# Reworking a Nanobody Against an HTH cro/C1-Type Domain Protein

The target was an HTH cro/C1-type domain-containing protein from an unclassified Elusimicrobiota bacterium, a member of a family whose helix-turn-helix domains typically bind DNA. The binder was a nanobody, and both chains are numbered sequentially from their first residue, not by an antibody scheme.

Target sequence: MNKYKTLKQHIREELKNPEFKKEFDKEDFFVRVAVQIANERQKQHLTQKELAKKLHTTQQVISRIEQGNQNVTIGLIERIAEVFGKRPTLKFN

Starting nanobody: QVQLVESGGGSAQPGGSLRLSCAVSGSIFRIIELGWFRQAPGKQRELVARIVRRGGSTNYADSVKGRFTISRDNGWNTVYLQSNSLKPEDSAVYYCNVYAYDRENLILRDYWGQGTQVTVSS

Modelled complex:
């Protein structure tokens, strides 16, 4: 327990547990989608409220999406991309 | 632009208590884990306690289990270490550590505070 000098090192050991890894990877994916939405919104100088208006939804929904706390449908991603004037793509690595 | 600032250190008598705080600010997007480490003179830095954001699970070093409690505020802007039944062996510099995504480049990394001294008299 006390051999770790950083939380990163501690998490590396936890990732050897398949159940921990599965949950960590799932959260990492949701966070990466959320961050890209949040970063593009900010780059376009939109508040969460303004993006919500353009999407005909609430600021609370945008906040949950950008916190990685809501599963986002493919249809909603397409609508978000349309508001940003962007074309979303999907890659598996 | 991420800052971690510890407070609440100082001197204590054996059997006493201190409450350490760590204020987290700056361009953090998502915290994964928060922890407290400590380093006594001539010793390696060691993990004292940590709390995982998802699920809230905690772990403690055996030397502090039952005496120290890690907690945080609802917004994850402050992490605490309630340090009870202090012993001279707890004397160390205590560091706050956060493992988090930064907002600007999506990289997971450790962030560190400058440390706060805890001294328990012999």
């Amino acid at each position: 327990m006390n051999k770790y000098k950083t939380l990163k090192q501690h998490i590396r050991e936890e990732l050897k547990n398949p159940e921990f890894k599965k949950e960590f990877d799932k959260e990492d994916f949701f966070v990466r989608v959320a961050v890209q939405i949040a970063n593009e919104r900010q780059k376009q100088h939109l508040t969460q409220k303004e993006l919500a208006k353009k999407l005909h939804t609430t600021q609370q929904v945008i906040s949950r999406i950008e916190q990685g706390n809501q599963n986002v449908t493919i249809g909603l991603i397409e609508r978000i991309a349309e508001v940003f004037g962007k074309r979303p793509t999907l890659k598996f690595n | 632009q991420v800052q971690l600032v510890e407070s609440g250190g100082g001197s204590a008598q054996p059997g006493g208590s201190l409450r350490l705080s760590c204020a987290v600010s700056g361009s953090i997007f998502r915290i994964i884990e928060l922890g407290w480490f400590r380093q006594a003179p001539g010793k390696q830095r060691e993990l004292v306690a940590r709390i995982v954001r998802r699920g809230g699970s905690t772990n403690y070093a055996d030397s502090v289990k039952g005496r120290f409690t890690i907690s945080r505020d609802n917004g994850w802007n402050t992490v605490y270490l309630q340090s009870n039944s202090l012993k001279p062996e707890d004397s160390a510099v205590y560091y706050c550590n956060v493992y988090a995504y930064d907002r600007e480049n999506l990289i997971l990394r450790d962030y560190w505070g400058q440390g706060t001294q805890v001294t328990v008299s012999s």

The site lay mostly on target helices. Leu7, Ile11, Phe20 and Phe24 offered apolar surface, as did Val31, Val35 and Ala38. Acidic residues sat among them: Glu14, Glu27, Asp28 and Glu66. In the starting model, the nanobody's Arg50 formed a salt bridge with target Glu14, its Tyr99 lay against Leu7, Lys8 and Ile11, and its Tyr101 hydrogen-bonded to Asp28. Arg30 and Arg54 each formed a salt bridge with Glu27.

Nothing here was measured in a laboratory: the structures are computed models, and each effect was called from a prediction model's own scoring of the interface. Each design was compared with the baseline, meaning the best design so far.

Design 1. The replacement was p.Gly35Glu, in CDR1. Gly35 made only marginal contact with target Leu7. The calculation disfavored the change, and the baseline stayed as it was. The model gave no trustworthy placement for Glu35. A likely reason is size, since glycine has no side chain and glutamate needs room.

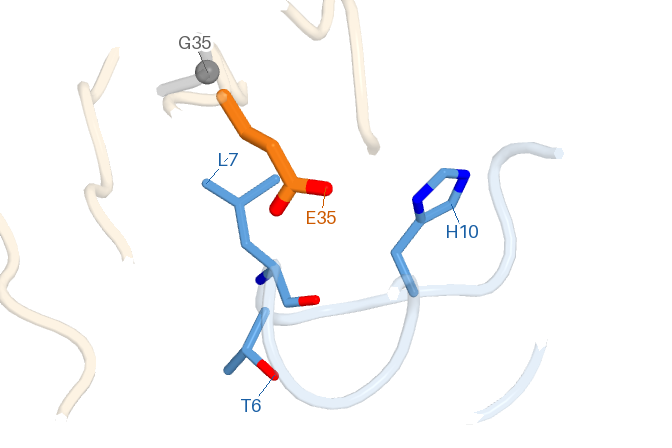
Predicted close-up of p.Gly35Glu, with the old side chain in gray, the new one in orange and target residues Thr6, Leu7 and His10 in blue. In every panel, a dashed line is a polar contact in that particular model; the description keeps to bonds found in a majority of the models.

Design 2. Two CDR3 replacements were made together, p.Tyr99Met/p.Tyr101Leu. Tyr99 packed against target Leu7, Lys8 and Ile11, while Tyr101 hydrogen-bonded to Asp28 and rested on Val31. Predicted affinity decreased, and the baseline was kept. Neither new side chain was placed with confidence. Both replacements removed an aromatic ring and a hydroxyl, which may explain the loss, though the pair cannot be separated.

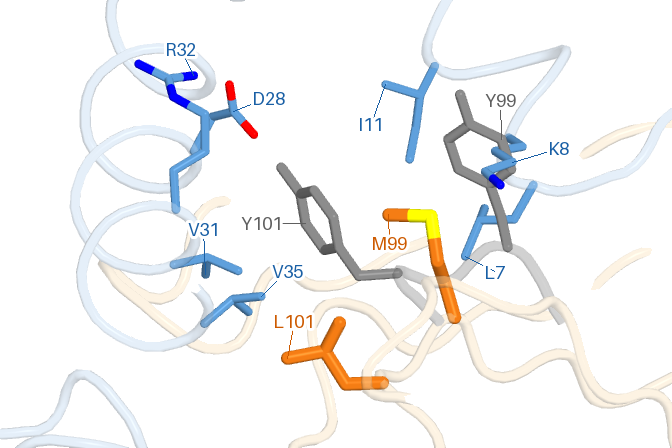
Predicted close-up of p.Tyr99Met/p.Tyr101Leu with target residues Leu7, Lys8, Ile11, Asp28, Val31, Arg32 and Val35.

Design 3. The replacement was p.Glu33Ser, in CDR1. Glu33 packed on target Ile11 but also held its negative charge close to that of Glu14. The replacement was predicted to weaken binding, so Glu33 remained in the baseline. Ser33 had no reliable placement. Perhaps the packing lost with the longer side chain outweighed any relief of like charge, but the contacts do not settle it.

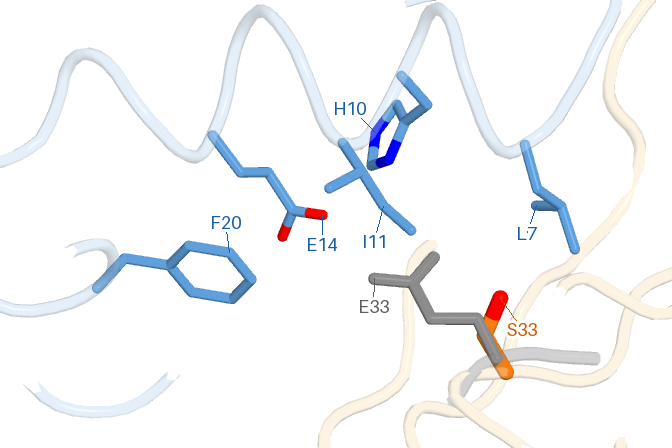
Predicted close-up of p.Glu33Ser with target residues Leu7, His10, Ile11, Glu14 and Phe20.

Design 4. Position 33 was changed again, this time alongside CDR2, as p.Glu33Ala/p.Val52Thr. Glu33 had the contacts just described, and Val52 had no steady contact with the target. The calculation favored this pair, which became the new baseline. Ala33 touched Leu7 and Ile11 only lightly, whereas Thr52 packed on Phe20. Elsewhere, the binder's Ile32 gained packing on Phe24 and Asn59 a hydrogen bond to Glu14, while Asn97 lost its bond to the backbone of Leu7. The added packing may have helped, but the two replacements were not tested apart.

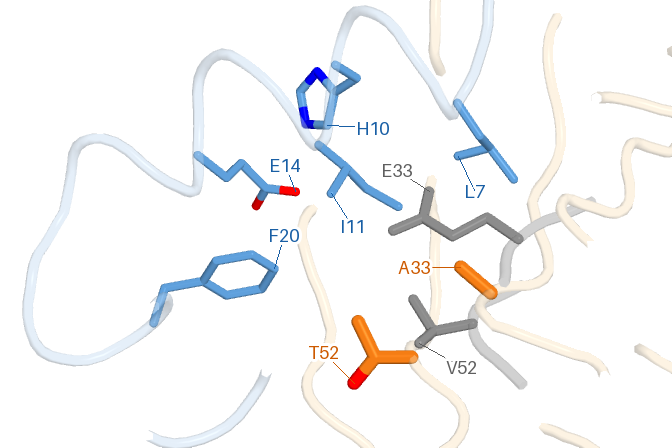
Predicted close-up of p.Glu33Ala/p.Val52Thr with target residues Leu7, His10, Ile11, Glu14 and Phe20.

Design 5. The replacement was p.Ile31Gln, in CDR1. Ile31 made slight contact with target Glu27. Predicted affinity was essentially unchanged, and the baseline kept Ile31. Gln31 had no steady contact. Around it, Asn97 regained its bond to the backbone of Leu7 and Tyr101 its bond to Asp28, while Leu106 moved from Ala38 and Asn39 to Val35. These shifts may have offset one another.

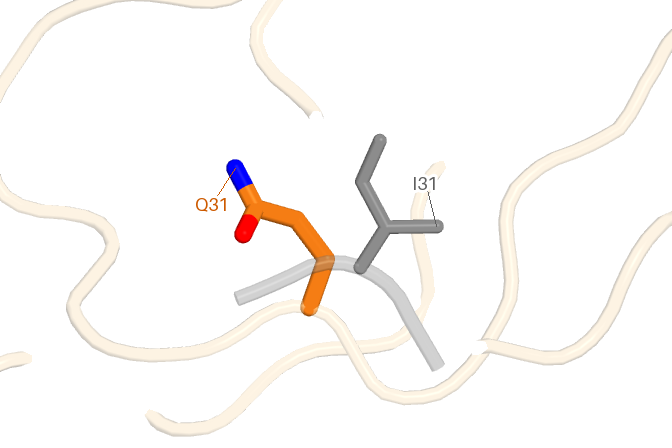
Predicted close-up of p.Ile31Gln, where no target residue is close enough to be drawn.

Design 6. The replacement was p.Leu106Glu, in CDR3. Leu106 packed on target Ala38 and Asn39. The change was disfavored by the calculation and was not carried forward. Glu106 was not confidently placed. A charged side chain is probably a poor substitute for leucine beside apolar Ala38.

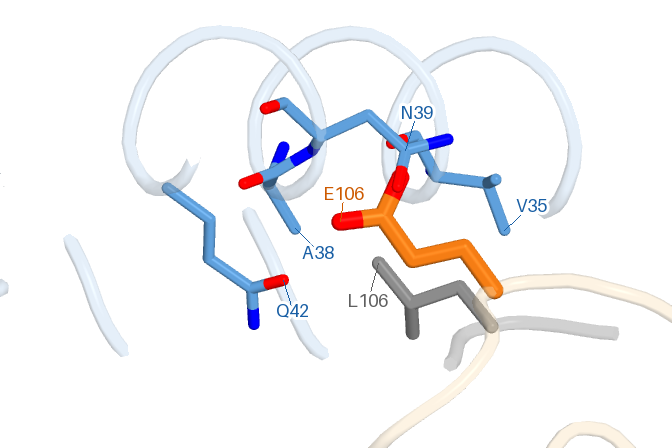
Predicted close-up of p.Leu106Glu with target residues Val35, Ala38, Asn39 and Gln42.

Design 7. CDR2 and CDR3 were changed together, as p.Arg54Ala/p.Asn105Asp. In this baseline, Arg54 packed on target Lys26 and Glu27, and its backbone hydrogen-bonded to Glu27. Asn105 had no steady contact. Predicted affinity increased, and the pair entered the baseline. Ala54 packed on Phe24 and Glu27, Asp105 still touched nothing steadily, and Asn97 regained its bond to the backbone of Leu7. Removing a positive charge from beside Lys26 may have contributed, but neither replacement can be given the credit alone.

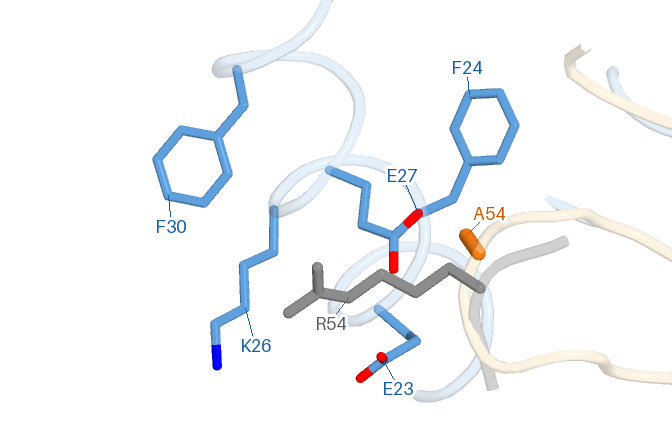
Predicted close-up of p.Arg54Ala with target residues Glu23, Phe24, Lys26, Glu27 and Phe30.

Design 8. The replacement p.Ile31Gln was made once more, now on the updated baseline, where Ile31 had no steady target contact. This time it was predicted to strengthen binding, and Gln31 was carried forward. Gln31 itself still made no steady contact. Nearby, Ile28 gained packing on target Asn39, and Arg30 gained packing on Val35 and a hydrogen bond to the backbone of Glu66, while Phe29 lost its packing on Val35, Ala38 and Glu66. A polar side chain may simply suit an exposed position better, though the contacts give no direct explanation.

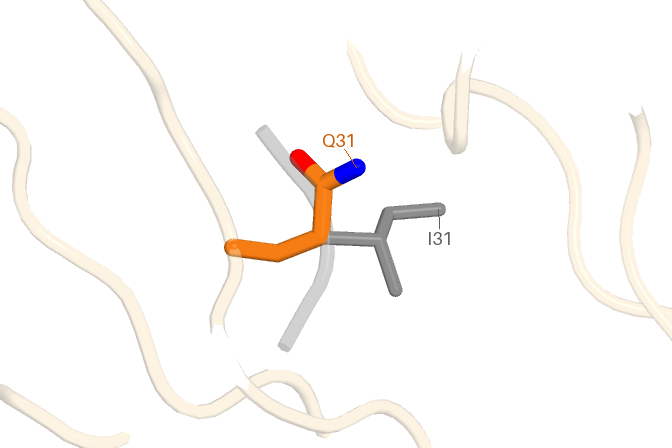
Predicted close-up of p.Ile31Gln in the updated baseline, where no target residue is close enough to be drawn.

Design 9. The replacements were p.Thr52Asp/p.Asn97Arg, in CDR2 and CDR3. Thr52 packed on target Phe20, and Asn97 both packed on Leu7 and hydrogen-bonded to its backbone. Predicted affinity decreased sharply, and the baseline was retained. Neither new side chain had a dependable placement. Putting a charge against aromatic Phe20 may have been part of the problem, but the pair leaves the cause open.

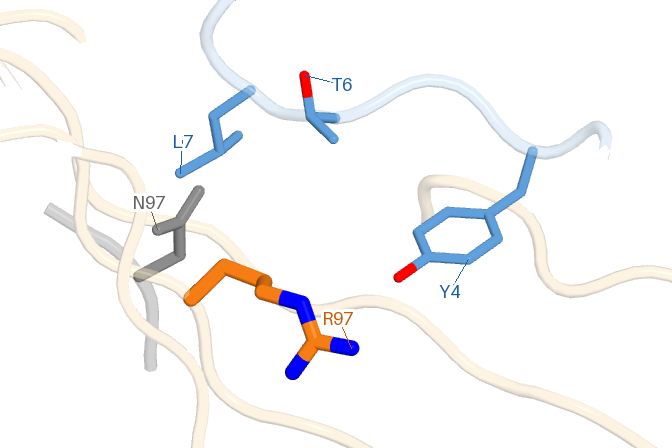
Predicted close-up of p.Asn97Arg with target residues Tyr4, Thr6 and Leu7.

Design 10. The replacement was p.Ile32Asp, in CDR1. Ile32 packed on target Phe24, Asp28 and Val31. The calculation strongly disfavored it, and Ile32 stayed. Asp32 sat near Asp28, negative beside negative, and the apolar packing was gone. Arg30 gained a salt bridge with Glu27, evidently too little to compensate.

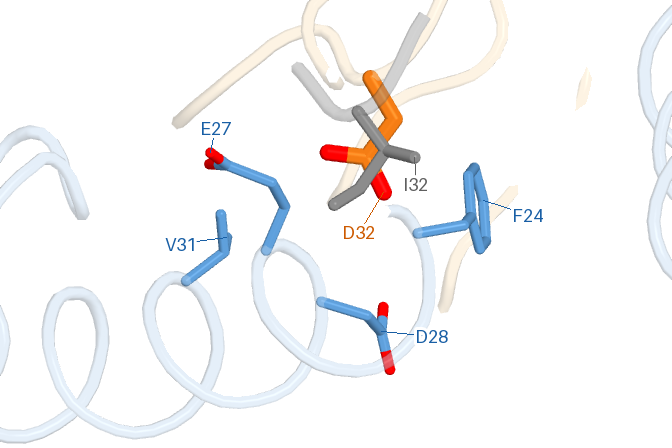
Predicted close-up of p.Ile32Asp with target residues Phe24, Glu27, Asp28 and Val31.

Design 11. Two CDR1 replacements were combined, p.Arg30Leu/p.Gly35Asn. Arg30 packed on target Val31, Val35, Glu66 and Gln67 and hydrogen-bonded to the backbone of Glu66; Gly35 grazed Leu7. The pair was predicted to weaken binding greatly, and the baseline did not change. Neither residue was placed with confidence. Leucine cannot make arginine's hydrogen bond, a plausible part of the loss, but Asn35 may share the blame.

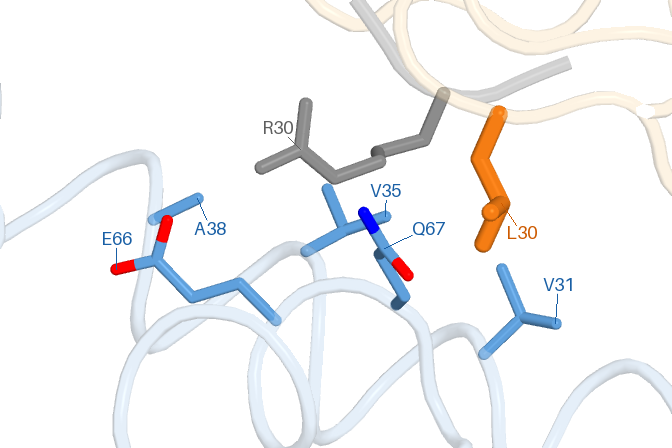
Predicted close-up of p.Arg30Leu with target residues Val31, Val35, Ala38, Glu66 and Gln67.

Design 12. The replacement was p.Ser27His, in CDR1. The backbone of Ser27 hydrogen-bonded to target Gln42. Predicted affinity decreased, and Ser27 was kept. His27 had no steady contact, and neighbors shifted: Ile28 lost its packing on Asn39 and Ile32 its packing on Asp28. The bulkier side chain may have disturbed this end of the loop.

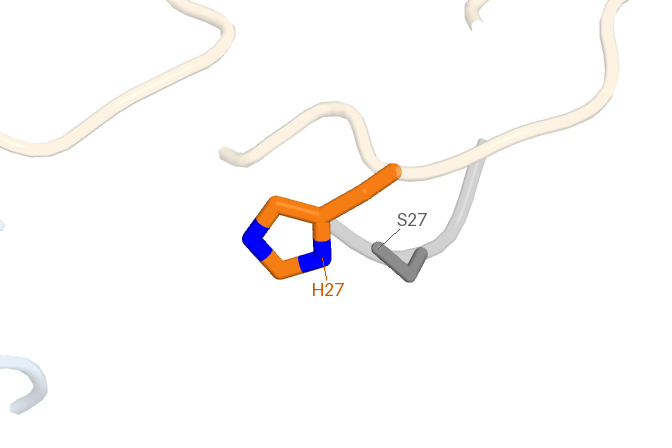
Predicted close-up of p.Ser27His, where no target residue is close enough to be drawn.

Design 13. The replacements were p.Arg30Trp/p.Arg53Asp, in CDR1 and CDR2. Arg30 had the contacts given for design 11. Arg53 packed on target Glu27 and Val31 and hydrogen-bonded to Asn69 and to the backbone of Gln67. The calculation disfavored the pair by a wide margin, and both arginines stayed. No confident placement emerged for either new residue. Two positive charges were lost from a region containing Glu27 and Glu66, which may explain the result, without dividing it between the positions.

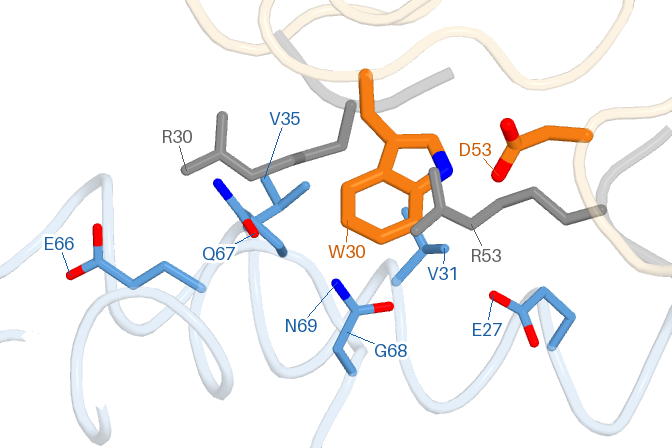
Predicted close-up of p.Arg30Trp/p.Arg53Asp with target residues Glu27, Val31, Val35, Glu66, Gln67, Gly68 and Asn69.

Design 14. The replacement was p.Gly35Arg, in CDR1, where glycine lightly touched target Leu7. It was predicted to weaken binding by a large amount, and the baseline kept Gly35. Arg35 was not reliably placed. With glutamate also disfavored here, bulk seems a likelier cause than the sign of the charge.

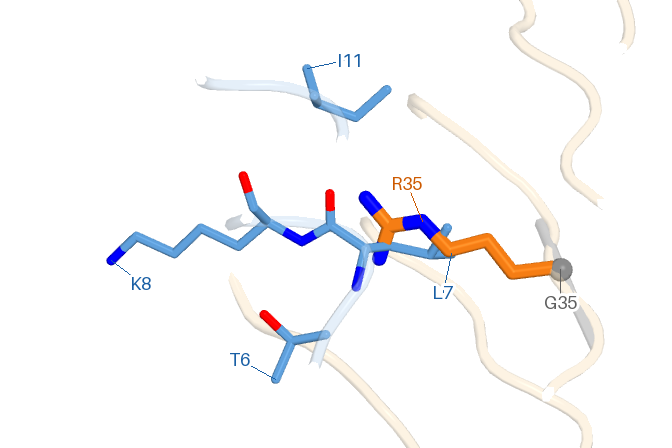
Predicted close-up of p.Gly35Arg with target residues Thr6, Leu7, Lys8 and Ile11.

Design 15. The replacements were p.Ala33Tyr/p.Glu104Lys, in CDR1 and CDR3. Ala33 lightly touched target Leu7 and Ile11; Glu104 packed on Asn39 and formed a salt bridge with Lys43. Predicted affinity fell steeply, and neither replacement was kept. Tyr33 did pack on Ile11, Phe20 and Phe24, but Lys104 only brushed Asn39, and Arg30 lost its bond to the backbone of Glu66. Swapping a salt bridge for like charge near Lys43 may have been costly, though Tyr33 cannot be cleared.

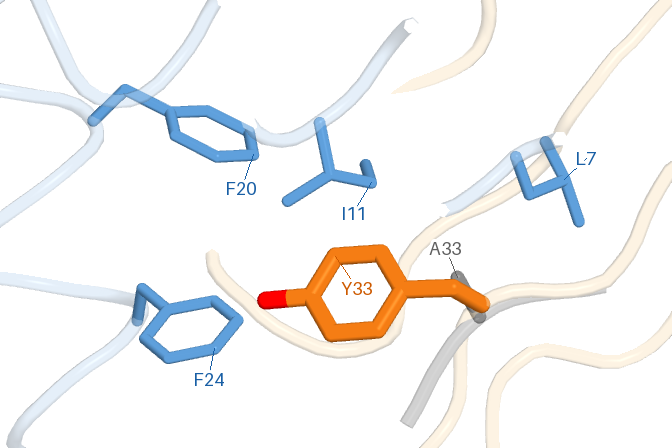
Predicted close-up of p.Ala33Tyr with target residues Leu7, Ile11, Phe20 and Phe24.

Design 16. Two CDR1 replacements were paired, p.Ile28Gly/p.Ile32Phe. Ile28 packed on target Asn39 and Gln42, and Ile32 on Phe24, Asp28 and Val31. The calculation heavily disfavored them, and both isoleucines remained. Phe32 kept its predecessor's packing and added Glu27, but Gly28 only skimmed Glu66 and Gln67. The missing side chain at position 28 may have mattered, although the pair does not prove it.

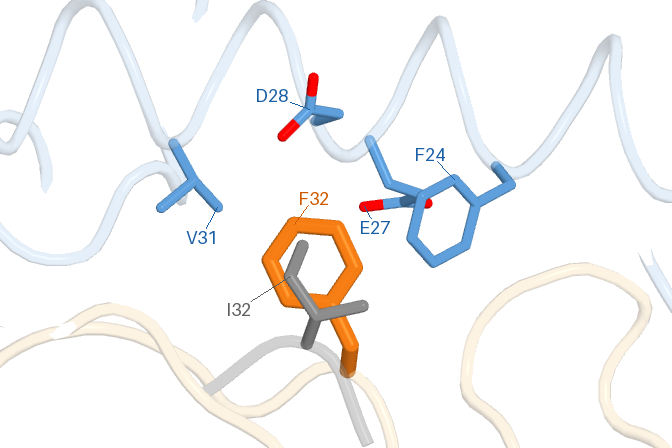
Predicted close-up of p.Ile32Phe with target residues Phe24, Glu27, Asp28 and Val31.

Design 17. The replacements were p.Leu34His/p.Tyr101Phe, in CDR1 and CDR3. Leu34 made faint contact with target Leu7. Tyr101 hydrogen-bonded to Asp28 and packed on Asp28, Val31, Arg32 and Val35. Binding was predicted to weaken greatly, and the baseline stood. His34 still touched Leu7 faintly, while Phe101 packed only on Val31. Phenylalanine lacks the hydroxyl needed for tyrosine's hydrogen bond, a probable contributor, but His34 was not tested separately.

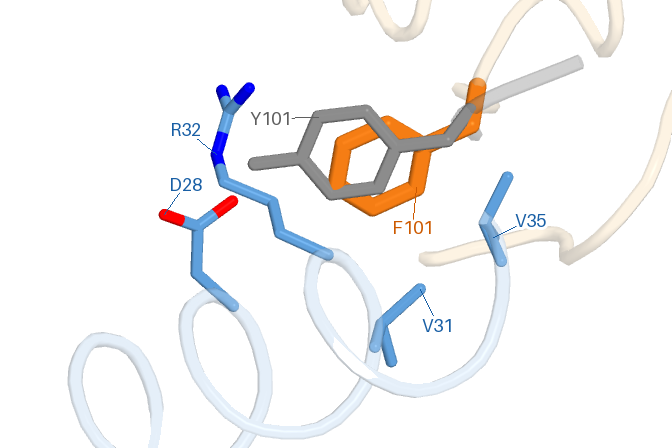
Predicted close-up of p.Tyr101Phe with target residues Asp28, Val31, Arg32 and Val35.

Design 18. The replacement was p.Asn59Ser, in CDR2. Asn59 had slight contact with target Glu14. The calculation found no meaningful difference, and Asn59 was retained. Ser59 made an equally slight contact, with His10. One small polar side chain replaced another at the margin, consistent with the flat result.

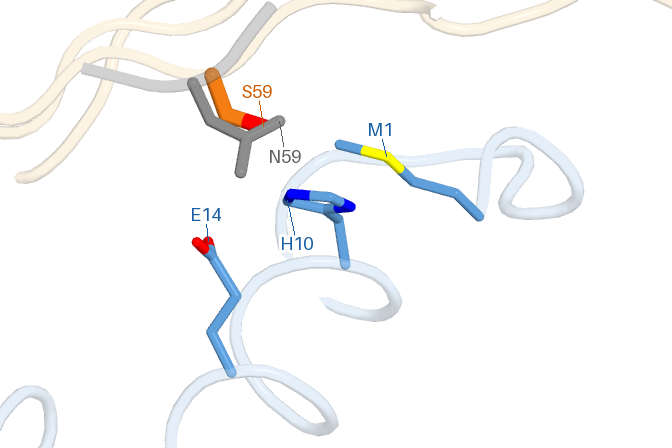
Predicted close-up of p.Asn59Ser with target residues Met1, His10 and Glu14.

Design 19. The replacements were p.Arg30Phe/p.Leu108Ile, in CDR1 and CDR3. Arg30 packed on target Val31, Val35, Glu66 and Gln67 and hydrogen-bonded to the backbone of Glu66; Leu108 barely met Asp28. Predicted affinity dropped markedly, and the baseline was unchanged. Phe30 kept the packing and added Ala34, but could not replace the hydrogen bond, while Ile108 had no steady contact. Losing arginine's polar interaction is a reasonable explanation, with the second replacement an unresolved factor.

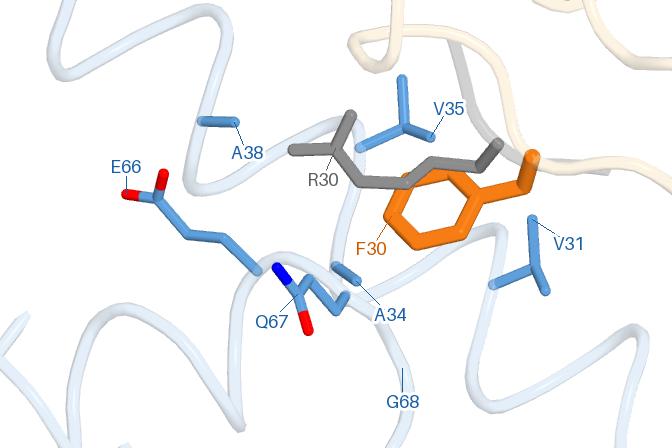
Predicted close-up of p.Arg30Phe with target residues Val31, Ala34, Val35, Ala38, Glu66, Gln67 and Gly68.

The overall best was therefore the baseline set by design 8, carrying p.Ile31Gln/p.Glu33Ala/p.Val52Thr/p.Arg54Ala/p.Asn105Asp. Its predicted affinity was far above the starting nanobody's, and its modelled interface was moderately confident.

Final nanobody: QVQLVESGGGSAQPGGSLRLSCAVSGSIFRQIALGWFRQAPGKQRELVARITRAGGSTNYADSVKGRFTISRDNGWNTVYLQSNSLKPEDSAVYYCNVYAYDREDLILRDYWGQGTQVTVSS

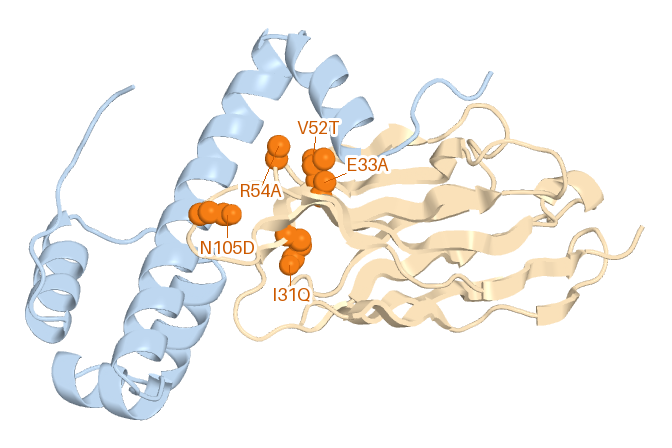
The whole predicted final complex, with the target in pale blue, the binder in pale orange and the side chains that differ from the start as orange spheres.

What the predictions favor for this target is a binder that matches its apolar patches while respecting the charges between them. In CDR1, Ile32 suits the surface formed by Phe24, Asp28 and Val31; an acid there was strongly disfavored. Arg30 appears valuable for combining packing with a hydrogen bond to the backbone of Glu66. Leucine, tryptophan and phenylalanine all fared much worse, though always with a second replacement. Position 35 favors glycine, and larger side chains should be avoided. Position 33 accepted alanine together with Thr52, while serine alone was disfavored in the earlier baseline.

In CDR2, Arg50 reaches Glu14, Thr52 meets Phe20, and Arg53 contacts Glu27 and the Gln67 to Asn69 stretch. A small residue at position 54 was favored, but only as part of a pair. In CDR3, the predictions support aromatic Tyr99 on Leu7 and Ile11, Tyr101 with its hydroxyl near Asp28, Asn97 at the backbone of Leu7, an acid at position 104 facing Lys43, and an apolar residue at 106. Of these, only position 106 was tested alone. Positions 31 and 59 look more tolerant, and the effect of Gln31 depended on the surrounding design.